The target is 50S ribosomal protein L17 from unclassified Candidatus Bipolaricaulota.

Target sequence: MDHKTKGWNLAKSSHQKQIVANLVKGLIKNGKVDTTVAKAKEASRFADRMVTLAKKGDESARRRSFSFLNDKEAVTTLFENLGERYEDRQGGYTRVLRLPPRKGDGAEMARLTFVENQ

Starting binder sequence: DSSDEDEAFIAFMGYVVAAIRAKQNGDLEAALEKLEEAKAVFDEGAEEFGDEFIEEFADDLEDLEEELENQ

The predicted pose of the binder on its target:
């Protein structure tokens, strides 16, 4: 039964990581992004951690955020806007909202967005 | 401290995606340098944060190593 072999998921896994990084960048720059439920959940995990780094606010956190995002504008928005926005909140900075299935292939779709602060 | 673990999490994945970007740009030497940085962060994270960190990222590191070594 347990026939998982190395190699089948490896190339796709690396490609998926790049896709997730780009989704997080888009979320930061646009405030929302629509994608599959699976990708939205994965991007949500990274986005919440990115906000935690922005709240920490030091040079190390900024450098590591840039390594992941590779986009100066996204890092600036993250540290100058989102860090302050969620100063009084502990975790749960993003929300995954279900959307109607995509017409072509019926994929389960979601909108990833930052939660409102009161 | 959970913020230190979050920083290690992002640092590791930052090096992973940077390696993938370098490979896509045809710069295998830069990609291998980023792989080595990812390994260093993985080793530090595994030592500091234990099995949960290892379970989260070991497959990702192995995937990246295999992808770059199959050039």
């Amino acid at each position: 039964m347990d026939h998982k072999t190395k190699g089948w998921n490896l190339a796709k896994s690396s490609h998926q990581k790049q896709i997730v990084a780009n989704l997080v960048k888009g979320l930061i720059k646009n405030g929302k992004v629509d994608t599959t439920v699976a990708k939205a959940k994965e991007a949500s995990r990274f986005a919440d951690r990115m906000v935690t780094l922005a709240k920490k606010g030091d040079e190390s956190a900024r450098r590591r955020s840039f390594s992941f995002l590779n986009d100066k504008e996204a890092v600036t928005t993250l540290f100058e806007n989102l860090g302050e926005r969620y100063e009084d909140r502990q975790g749960g900075y993003t929300r995954v909202l279900r959307l109607p299935p995509r017409k072509g292939d019926g994929a389960e779709m979601a909108r990833l967005t930052f939660v409102e602060n009161q | 401290d959970s913020s230190d673990e979050d920083e290690a999490f992002i640092a590791f994945m930052g090096y992973v995606v940077a390696a993938i970007r370098a490979k896509q740009n045809g710069d295998l030497e830069a990609a291998l340098e980023k792989l080595e940085e990812a390994k260093a962060v993985f080793d530090e994270g595994a030592e500091e944060f234990g099995d949960e960190f290892i379970e989260e990222f070991a497959d990702d590191l192995e995937d990246l190593e295999e992808e770059l070594e199959n050039q």

All structures and binding outcomes here are computed predictions, not measurements.

Problem. The starting binder is our first incumbent, the best design so far. In its first helix, Asp6 forms a salt bridge with target Arg49 and a hydrogen bond with Thr52, while Tyr15 grazes target Ser67. True or false: p.Asp6Thr/p.Tyr15His changes predicted binding very little.

Solution. False; predicted binding deteriorates sharply, and no reliable complex emerges. Threonine cannot supply the charge that pairs with Arg49, a plausible cause, although His15 may share the blame.

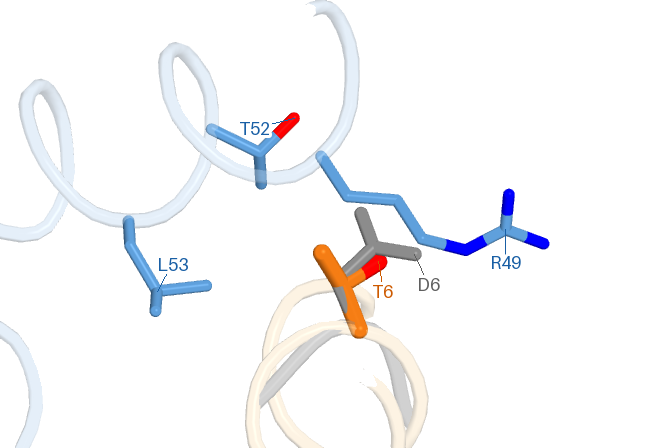
p.Asp6Thr overlaid on the incumbent's pose near Arg49, Thr52 and Leu53, with the old side chain gray, the new one orange and target residues blue. Here and below, any dashes link polar atoms that lie close in one sampled model; the discussion ignores those that don't recur across predictions.

Problem. Binder Ala11 rests against target Arg64, and Glu62, in the third helix, has no lasting target contact. What would you expect p.Ala11Tyr/p.Glu62Asp to do to binding, if anything?

Solution. Probably weaken it, according to the prediction, which leaves the binder's placement uncertain. Tyrosine may be too bulky beside Arg64, but its effect is not isolated.

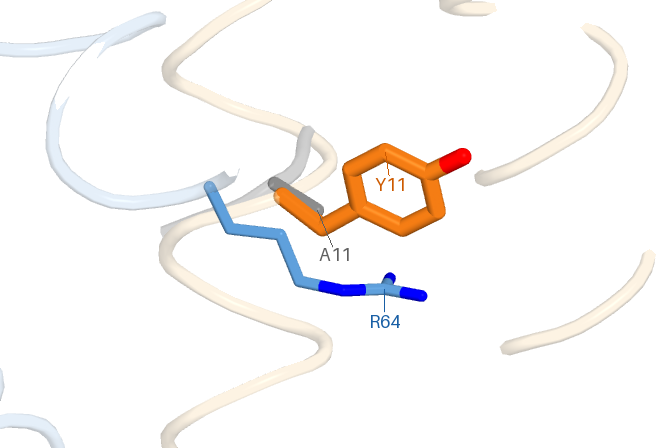
p.Ala11Tyr beside target Arg64.

Problem. Binder Gly14 lightly touches target Ser67 and Phe68, and Glu56 forms a salt bridge with target Arg45. Determine whether p.Gly14Ile/p.Glu56Asp retains, exceeds or falls short of the incumbent's predicted binding.

Solution. It falls far short, with no dependable binding arrangement. Isoleucine may crowd a spot where glycine allows close approach, or the shorter aspartate may struggle to reach Arg45.

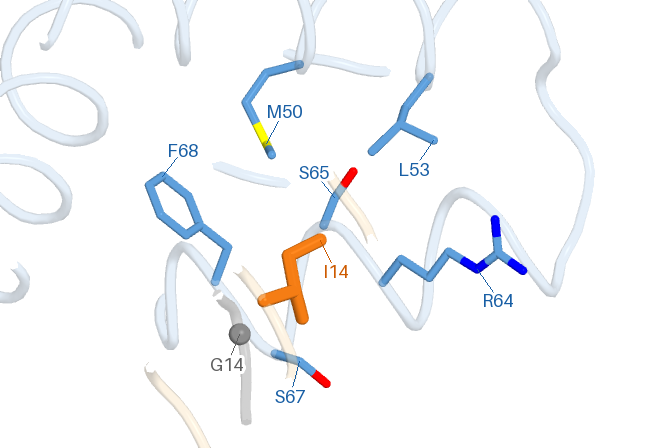
p.Gly14Ile with nearby target residues, including Ser67 and Phe68.

Problem. Binder Asp4 pairs with target Lys56, Arg21 hydrogen-bonds to the backbone of target Phe68 and lies against Asn70, and Glu67 hydrogen-bonds to target Ser14. Does p.Asp4Glu/p.Arg21Glu/p.Glu67Ala improve predicted binding, or is it a liability?

Solution. It is a severe liability, and the complex cannot be modelled with confidence. Glutamate cannot replace arginine as a donor to a backbone carbonyl, and alanine's side chain cannot hydrogen-bond. Either loss could matter, as could the longer acid at position 4.

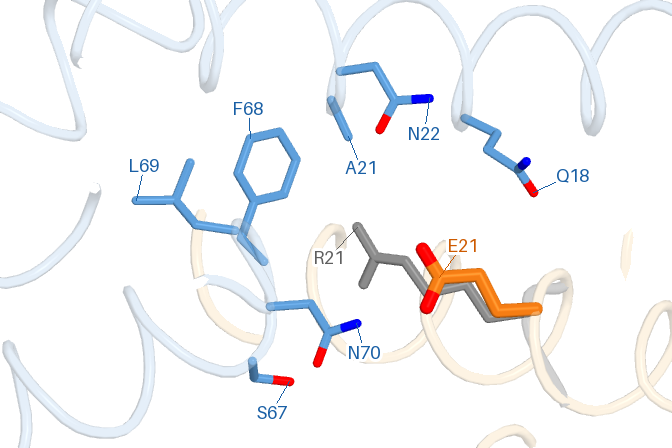
p.Arg21Glu overlaid on the incumbent's pose near target Ser67, Phe68 and Asn70.

Problem. Binder Ala8 makes no consistent contact with the target. Does p.Ala8Asp weaken predicted binding?

Solution. Yes, it does, even though Asp8 gains a salt bridge with target Arg64. Binder Glu7 stops resting against target Ser60, so the new pairing may disturb its neighbor. Aspartate also suits helices less well than alanine does.

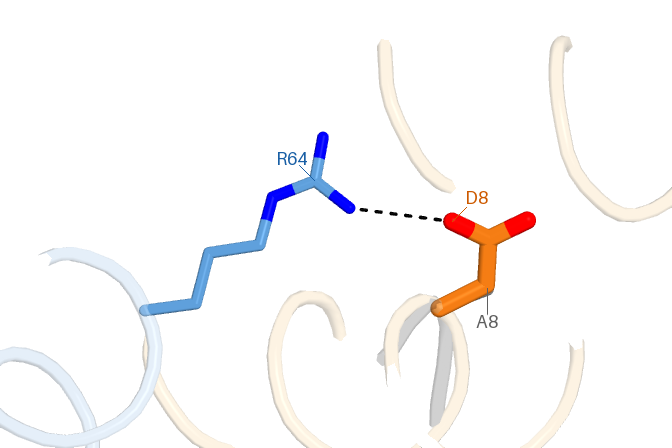
p.Ala8Asp beside target Arg64.

Problem. Binder Ser3 brushes target Thr52 and Lys56, and Gln24 hydrogen-bonds to target Gln18. State how p.Ser3Ala/p.Gln24Asn alters the interaction between binder and target.

Solution. The predicted interaction is enhanced, and this variant becomes the incumbent. Ala3 only brushes Thr52, and Asn24 loses the hydrogen bond, so the contacts do not explain the gain. Alanine might steady the start of the helix.

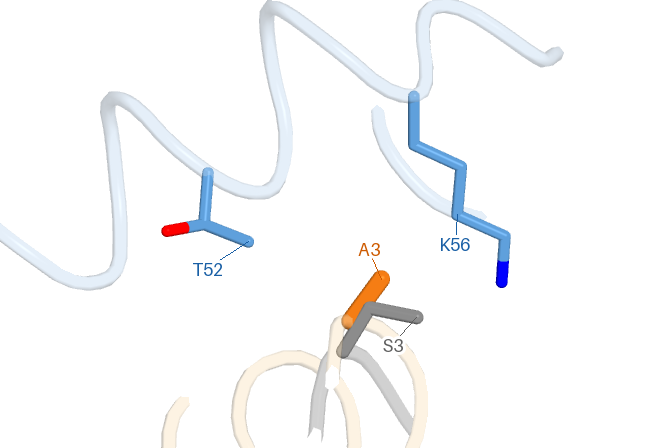
p.Ser3Ala near target Thr52 and Lys56.

Problem. In the new incumbent, binder Phe9 lies against target Arg49. True or false: p.Phe9Tyr changes predicted binding very little.

Solution. True. Tyr9 keeps that contact, suggesting that the shared aromatic ring does the work. The incumbent stays, with Phe9.

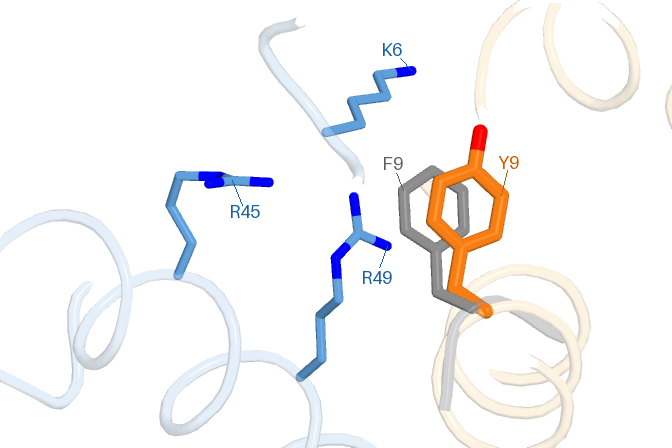
p.Phe9Tyr near target Lys6, Arg45 and Arg49.

Problem. Binder Ile20 nestles against target Ser14 and Lys17. What would you expect p.Ile20Glu to do to binding?

Solution. Probably weaken it greatly: the prediction no longer settles on a credible complex. An acid near lysine looks attractive, but this site seems to need nonpolar contact, and partly burying a charge is costly.

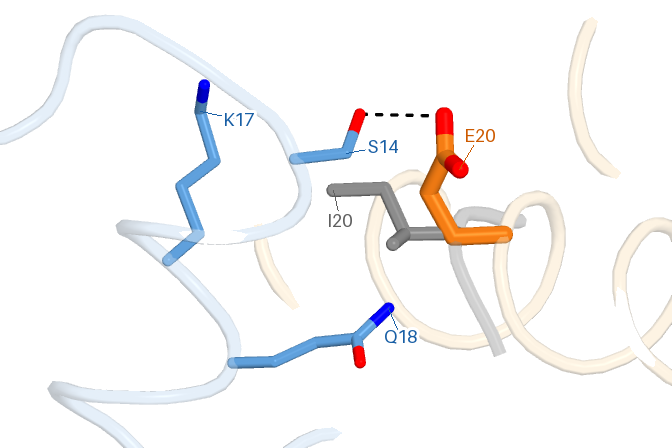
p.Ile20Glu near target Ser14, Lys17 and Gln18.

Problem. Binder Ala11 still rests against target Arg64. Determine whether p.Ala11Gly retains, exceeds or falls short of the incumbent's predicted binding.

Solution. It exceeds it, and Gly11 is carried forward. Glycine only skims Arg64, but binder Glu7 gains a hydrogen bond to the backbone of target Ala61, and binder Tyr15 settles against target Ser67. Removing the methyl group may let the helix sit closer, which also fits the earlier setback with tyrosine here.

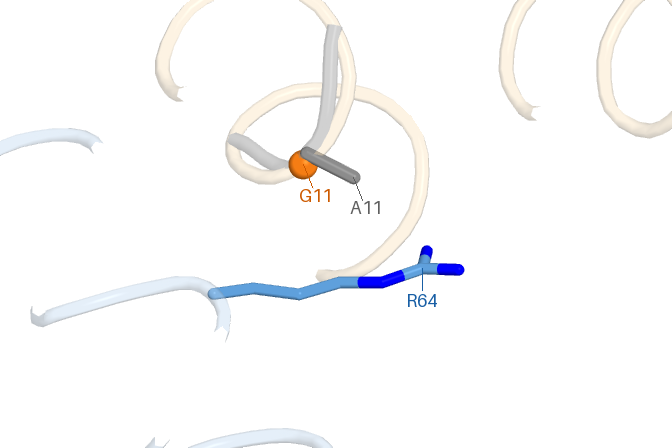
p.Ala11Gly beside target Arg64.

Problem. Binder Asp6 engages target Arg49 and Thr52, Ile20 contacts target Ser14, Lys17 and Gln18, and Phe57 has no stable target contact. Does p.Asp6Thr/p.Ile20Val/p.Phe57Leu improve predicted binding, or is it a liability?

Solution. It is a major liability, yielding no trustworthy complex. Thr6 has now appeared in two poor variants, which casts suspicion on the lost salt bridge without isolating it. Valine also offers less surface, and Leu57 could alter the binder's own core.

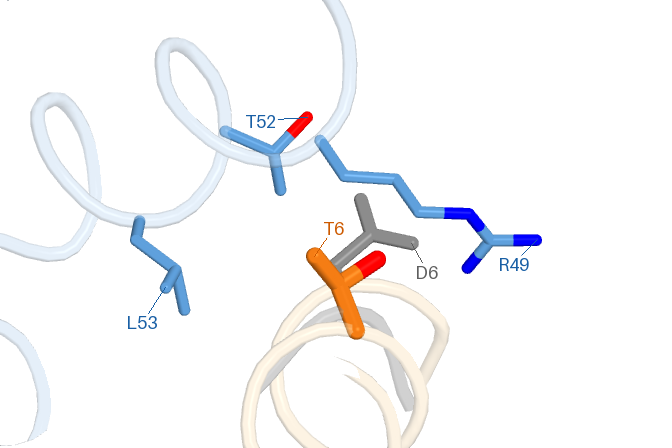
p.Asp6Thr near target Arg49, Thr52 and Leu53.

Problem. Binder Glu44, in the second helix, just reaches target Arg64, while Glu55, in the third, makes no regular target contact. Does p.Glu44Phe/p.Glu55Arg weaken predicted binding?

Solution. Yes, drastically, and the binder's position becomes unreliable. Such sparse contacts do not account for this. One possibility is that making the binder less negative reduces its attraction to a target surface rich in arginine and lysine.

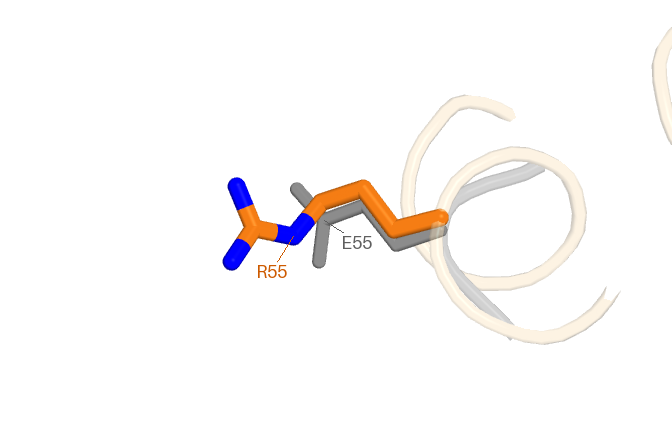
p.Glu55Arg overlaid on the incumbent's pose, with no target residue close enough to draw.

Problem. In the incumbent, binder Glu5, Asn24 and Asp63 all lack persistent target contacts. State how p.Glu5Tyr/p.Asn24Gln/p.Asp63Ser alters the interaction.

Solution. The predicted interaction is enhanced, and all three substitutions enter the incumbent. Tyr5 lies against target Arg49, the restored Gln24 regains its hydrogen bond to target Gln18, and Ser63 grazes target Ala11. Binder Glu7 loses its contacts with target Leu53 and the Ala61 backbone.

Aromatic rings pair well with arginine, and glutamine reaches farther than asparagine, but neither can be credited separately. Since two acids are removed here, net charge alone cannot explain both this step and the previous one.

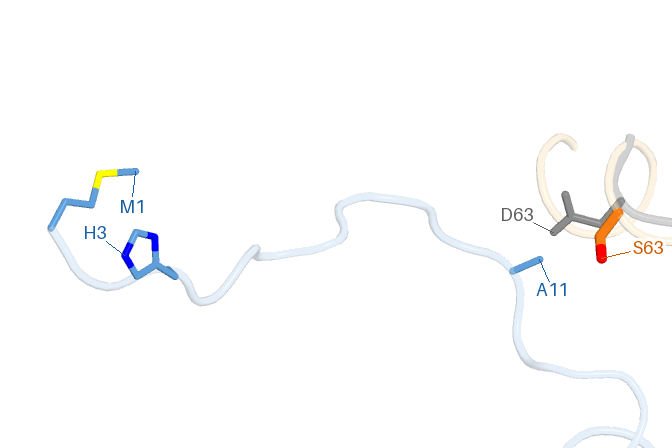
p.Asp63Ser near target Met1, His3 and Ala11.

Problem. Binder Ala18 lightly contacts target Ser67, Ile20 sits against target Ser14, Lys17 and Gln18, and Asn70 has no sustained target contact. True or false: p.Ala18Thr/p.Ile20Met/p.Asn70Ser changes predicted binding very little.

Solution. False; predicted binding deteriorates. Thr18 hydrogen-bonds to the Ser67 backbone and Ser70 stays uninvolved, while Met20 keeps only Ser14. Binder Asp60 gains a hydrogen bond to target Ser13, but binder Val16 loses target Lys17 and Glu67 loses its bond to target Ser14. A poorer fit around position 20 may outweigh the gains.

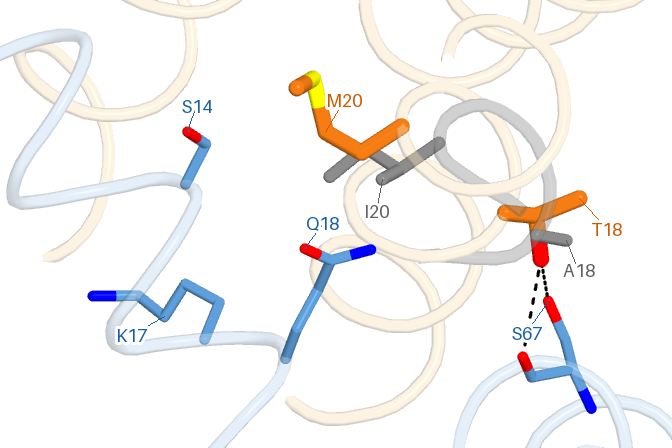
p.Ile20Met and p.Ala18Thr near target Ser14, Lys17, Gln18 and Ser67.

Problem. Binder Phe9 now contacts target Phe46 and Arg49, Tyr15 leans on target Ser67, and Ile20 covers target Ser14, Lys17 and Gln18. What would you expect p.Phe9Tyr/p.Tyr15His/p.Ile20Met to do to binding?

Solution. Probably weaken it, as modelled. Tyr9 keeps its partners and adds a hydrogen bond to target Arg45, but the smaller His15 hardly reaches Ser67. Met20 lies against target Ser14 and His15, and the binder's Val16 and Glu67 contacts vanish again, despite gains elsewhere. Methionine is the common suspect.

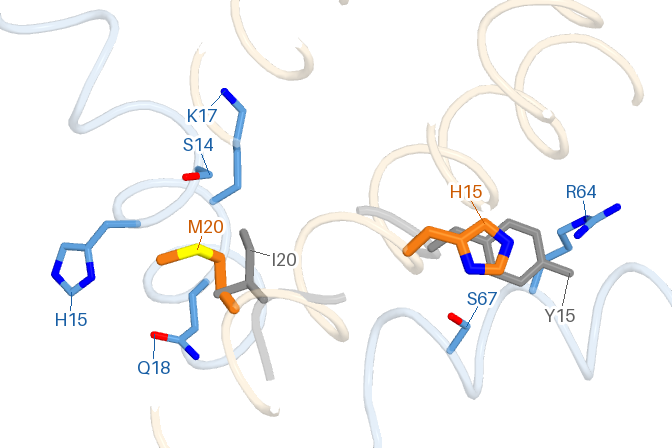
p.Ile20Met and p.Tyr15His near target Ser14, Lys17, Gln18 and Ser67.

Problem. The incumbent keeps Ile20 against target Ser14, Lys17 and Gln18. Determine whether p.Ile20Met alone retains, exceeds or falls short of its predicted binding.

Solution. It falls short. Met20 merely grazes Gln18, binder Val16 and Asp60 no longer press against target Lys17, and binder Glu67 loses target Ser14. New hydrogen bonds from binder Asp60 and Ser63 to target Ser13 and the Leu10 backbone do not compensate.

Methionine by itself is therefore enough to cause a predicted loss. Being nonpolar seems insufficient here: isoleucine's branched shape probably fits better than a long, flexible chain.

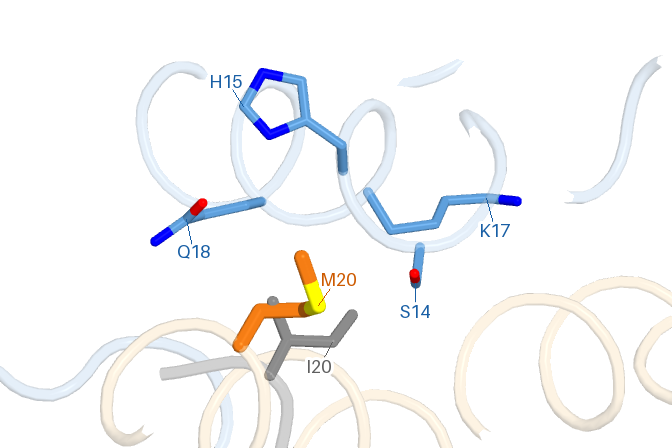
p.Ile20Met near target Ser14, His15, Lys17 and Gln18.

Problem. Binder Phe9 lies against target Phe46 and Arg49. In this incumbent, does p.Phe9Tyr improve predicted binding, or is it a liability?

Solution. Neither; it is about neutral. Tyr9 keeps both contacts, and binder Glu7 regains target Leu53. Either ring appears to serve, and Phe9 stays.

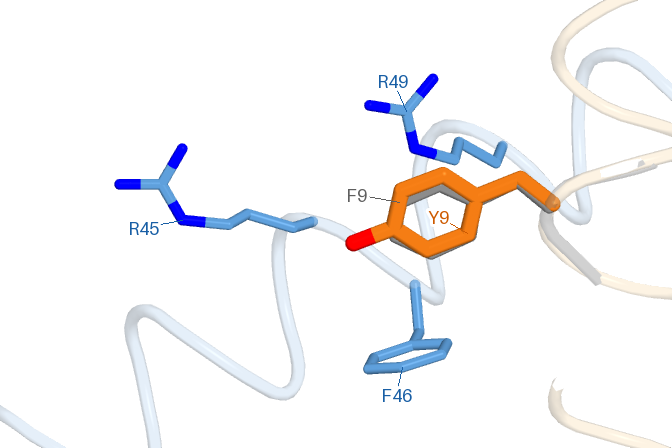
p.Phe9Tyr near target Arg45, Phe46 and Arg49.

Problem. Binder Phe9 has those same partners, and Asn70, near the binder's end, has no steady partner on the target. Does p.Phe9Tyr/p.Asn70Ser weaken predicted binding?

Solution. No, it looks essentially unaffected, and the incumbent stands. Tyr9 keeps its contacts and hydrogen-bonds to target Arg45, while Ser70 stays out of the interface. An exposed hydrogen bond may add little because water can satisfy the same groups.

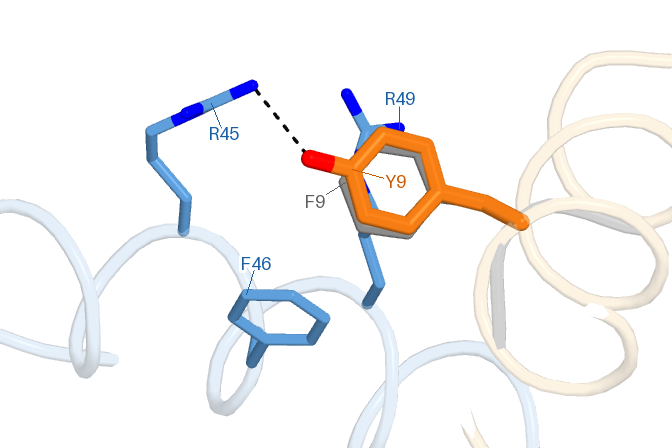
p.Phe9Tyr, from the variant that also carries p.Asn70Ser, near target Arg45, Phe46 and Arg49.

Problem. Binder Ile10 fits among target Phe46, Arg49, Met50 and Leu53. State how p.Ile10Arg alters the interaction.

Solution. The predicted interaction is greatly diminished, and no convincing complex forms. Arginine probably forces a long, charged side chain into a largely hydrophobic pocket bordered by positive charges. Ile10 stays.

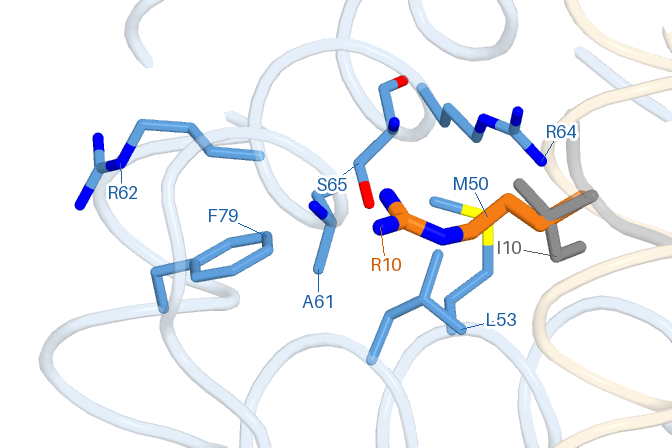
p.Ile10Arg overlaid on the incumbent's pose near target Met50, Leu53 and Arg64.

The best design overall is the remaining incumbent, p.Ser3Ala/p.Glu5Tyr/p.Ala11Gly/p.Asp63Ser relative to the start. Its interface is modelled with confidence, and its predicted binding is far better than the starting binder's.

Final binder sequence: DSADYDEAFIGFMGYVVAAIRAKQNGDLEAALEKLEEAKAVFDEGAEEFGDEFIEEFADDLESLEEELENQ

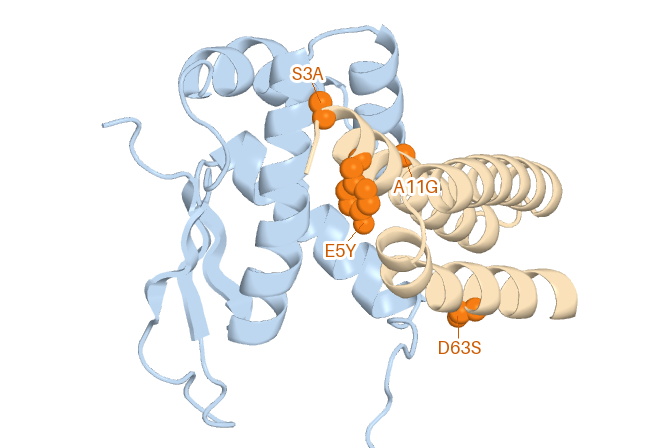
The final complex, with the target pale blue, the binder pale orange and side chains that differ from the start shown as orange spheres.

Against this target, the predictions favor a first helix with a closely fitting nonpolar face. Binder Ile10 fills the pocket of target Phe46, Met50 and Leu53, Met13 and Val17 meet target Phe68, and Ile20 covers target Ser14, Lys17 and Gln18. Position 9 accepts phenylalanine or tyrosine against target Phe46 and Arg49. Position 11 does best as glycine, and Gly14 probably needs to stay small too.

Around that face, the favored design sets acids against the target's basic residues: binder Asp4 and Glu7 with Lys56, Asp6 with Arg49, Glu56 with Arg45, and Asp60 with Lys17. Binder Arg21, Gln24 and Glu67 add hydrogen bonds, and Tyr5 and Tyr15 add aromatic contacts, though none of these is tested alone.

The predictions argue most clearly against arginine at binder position 10, glutamate or methionine at 20, and aspartate at 8. Less directly, they discourage bulk at 11 and 14 and the loss of Asp6. They favor preserving the close fit over adding a salt bridge or hydrogen bond that disturbs it.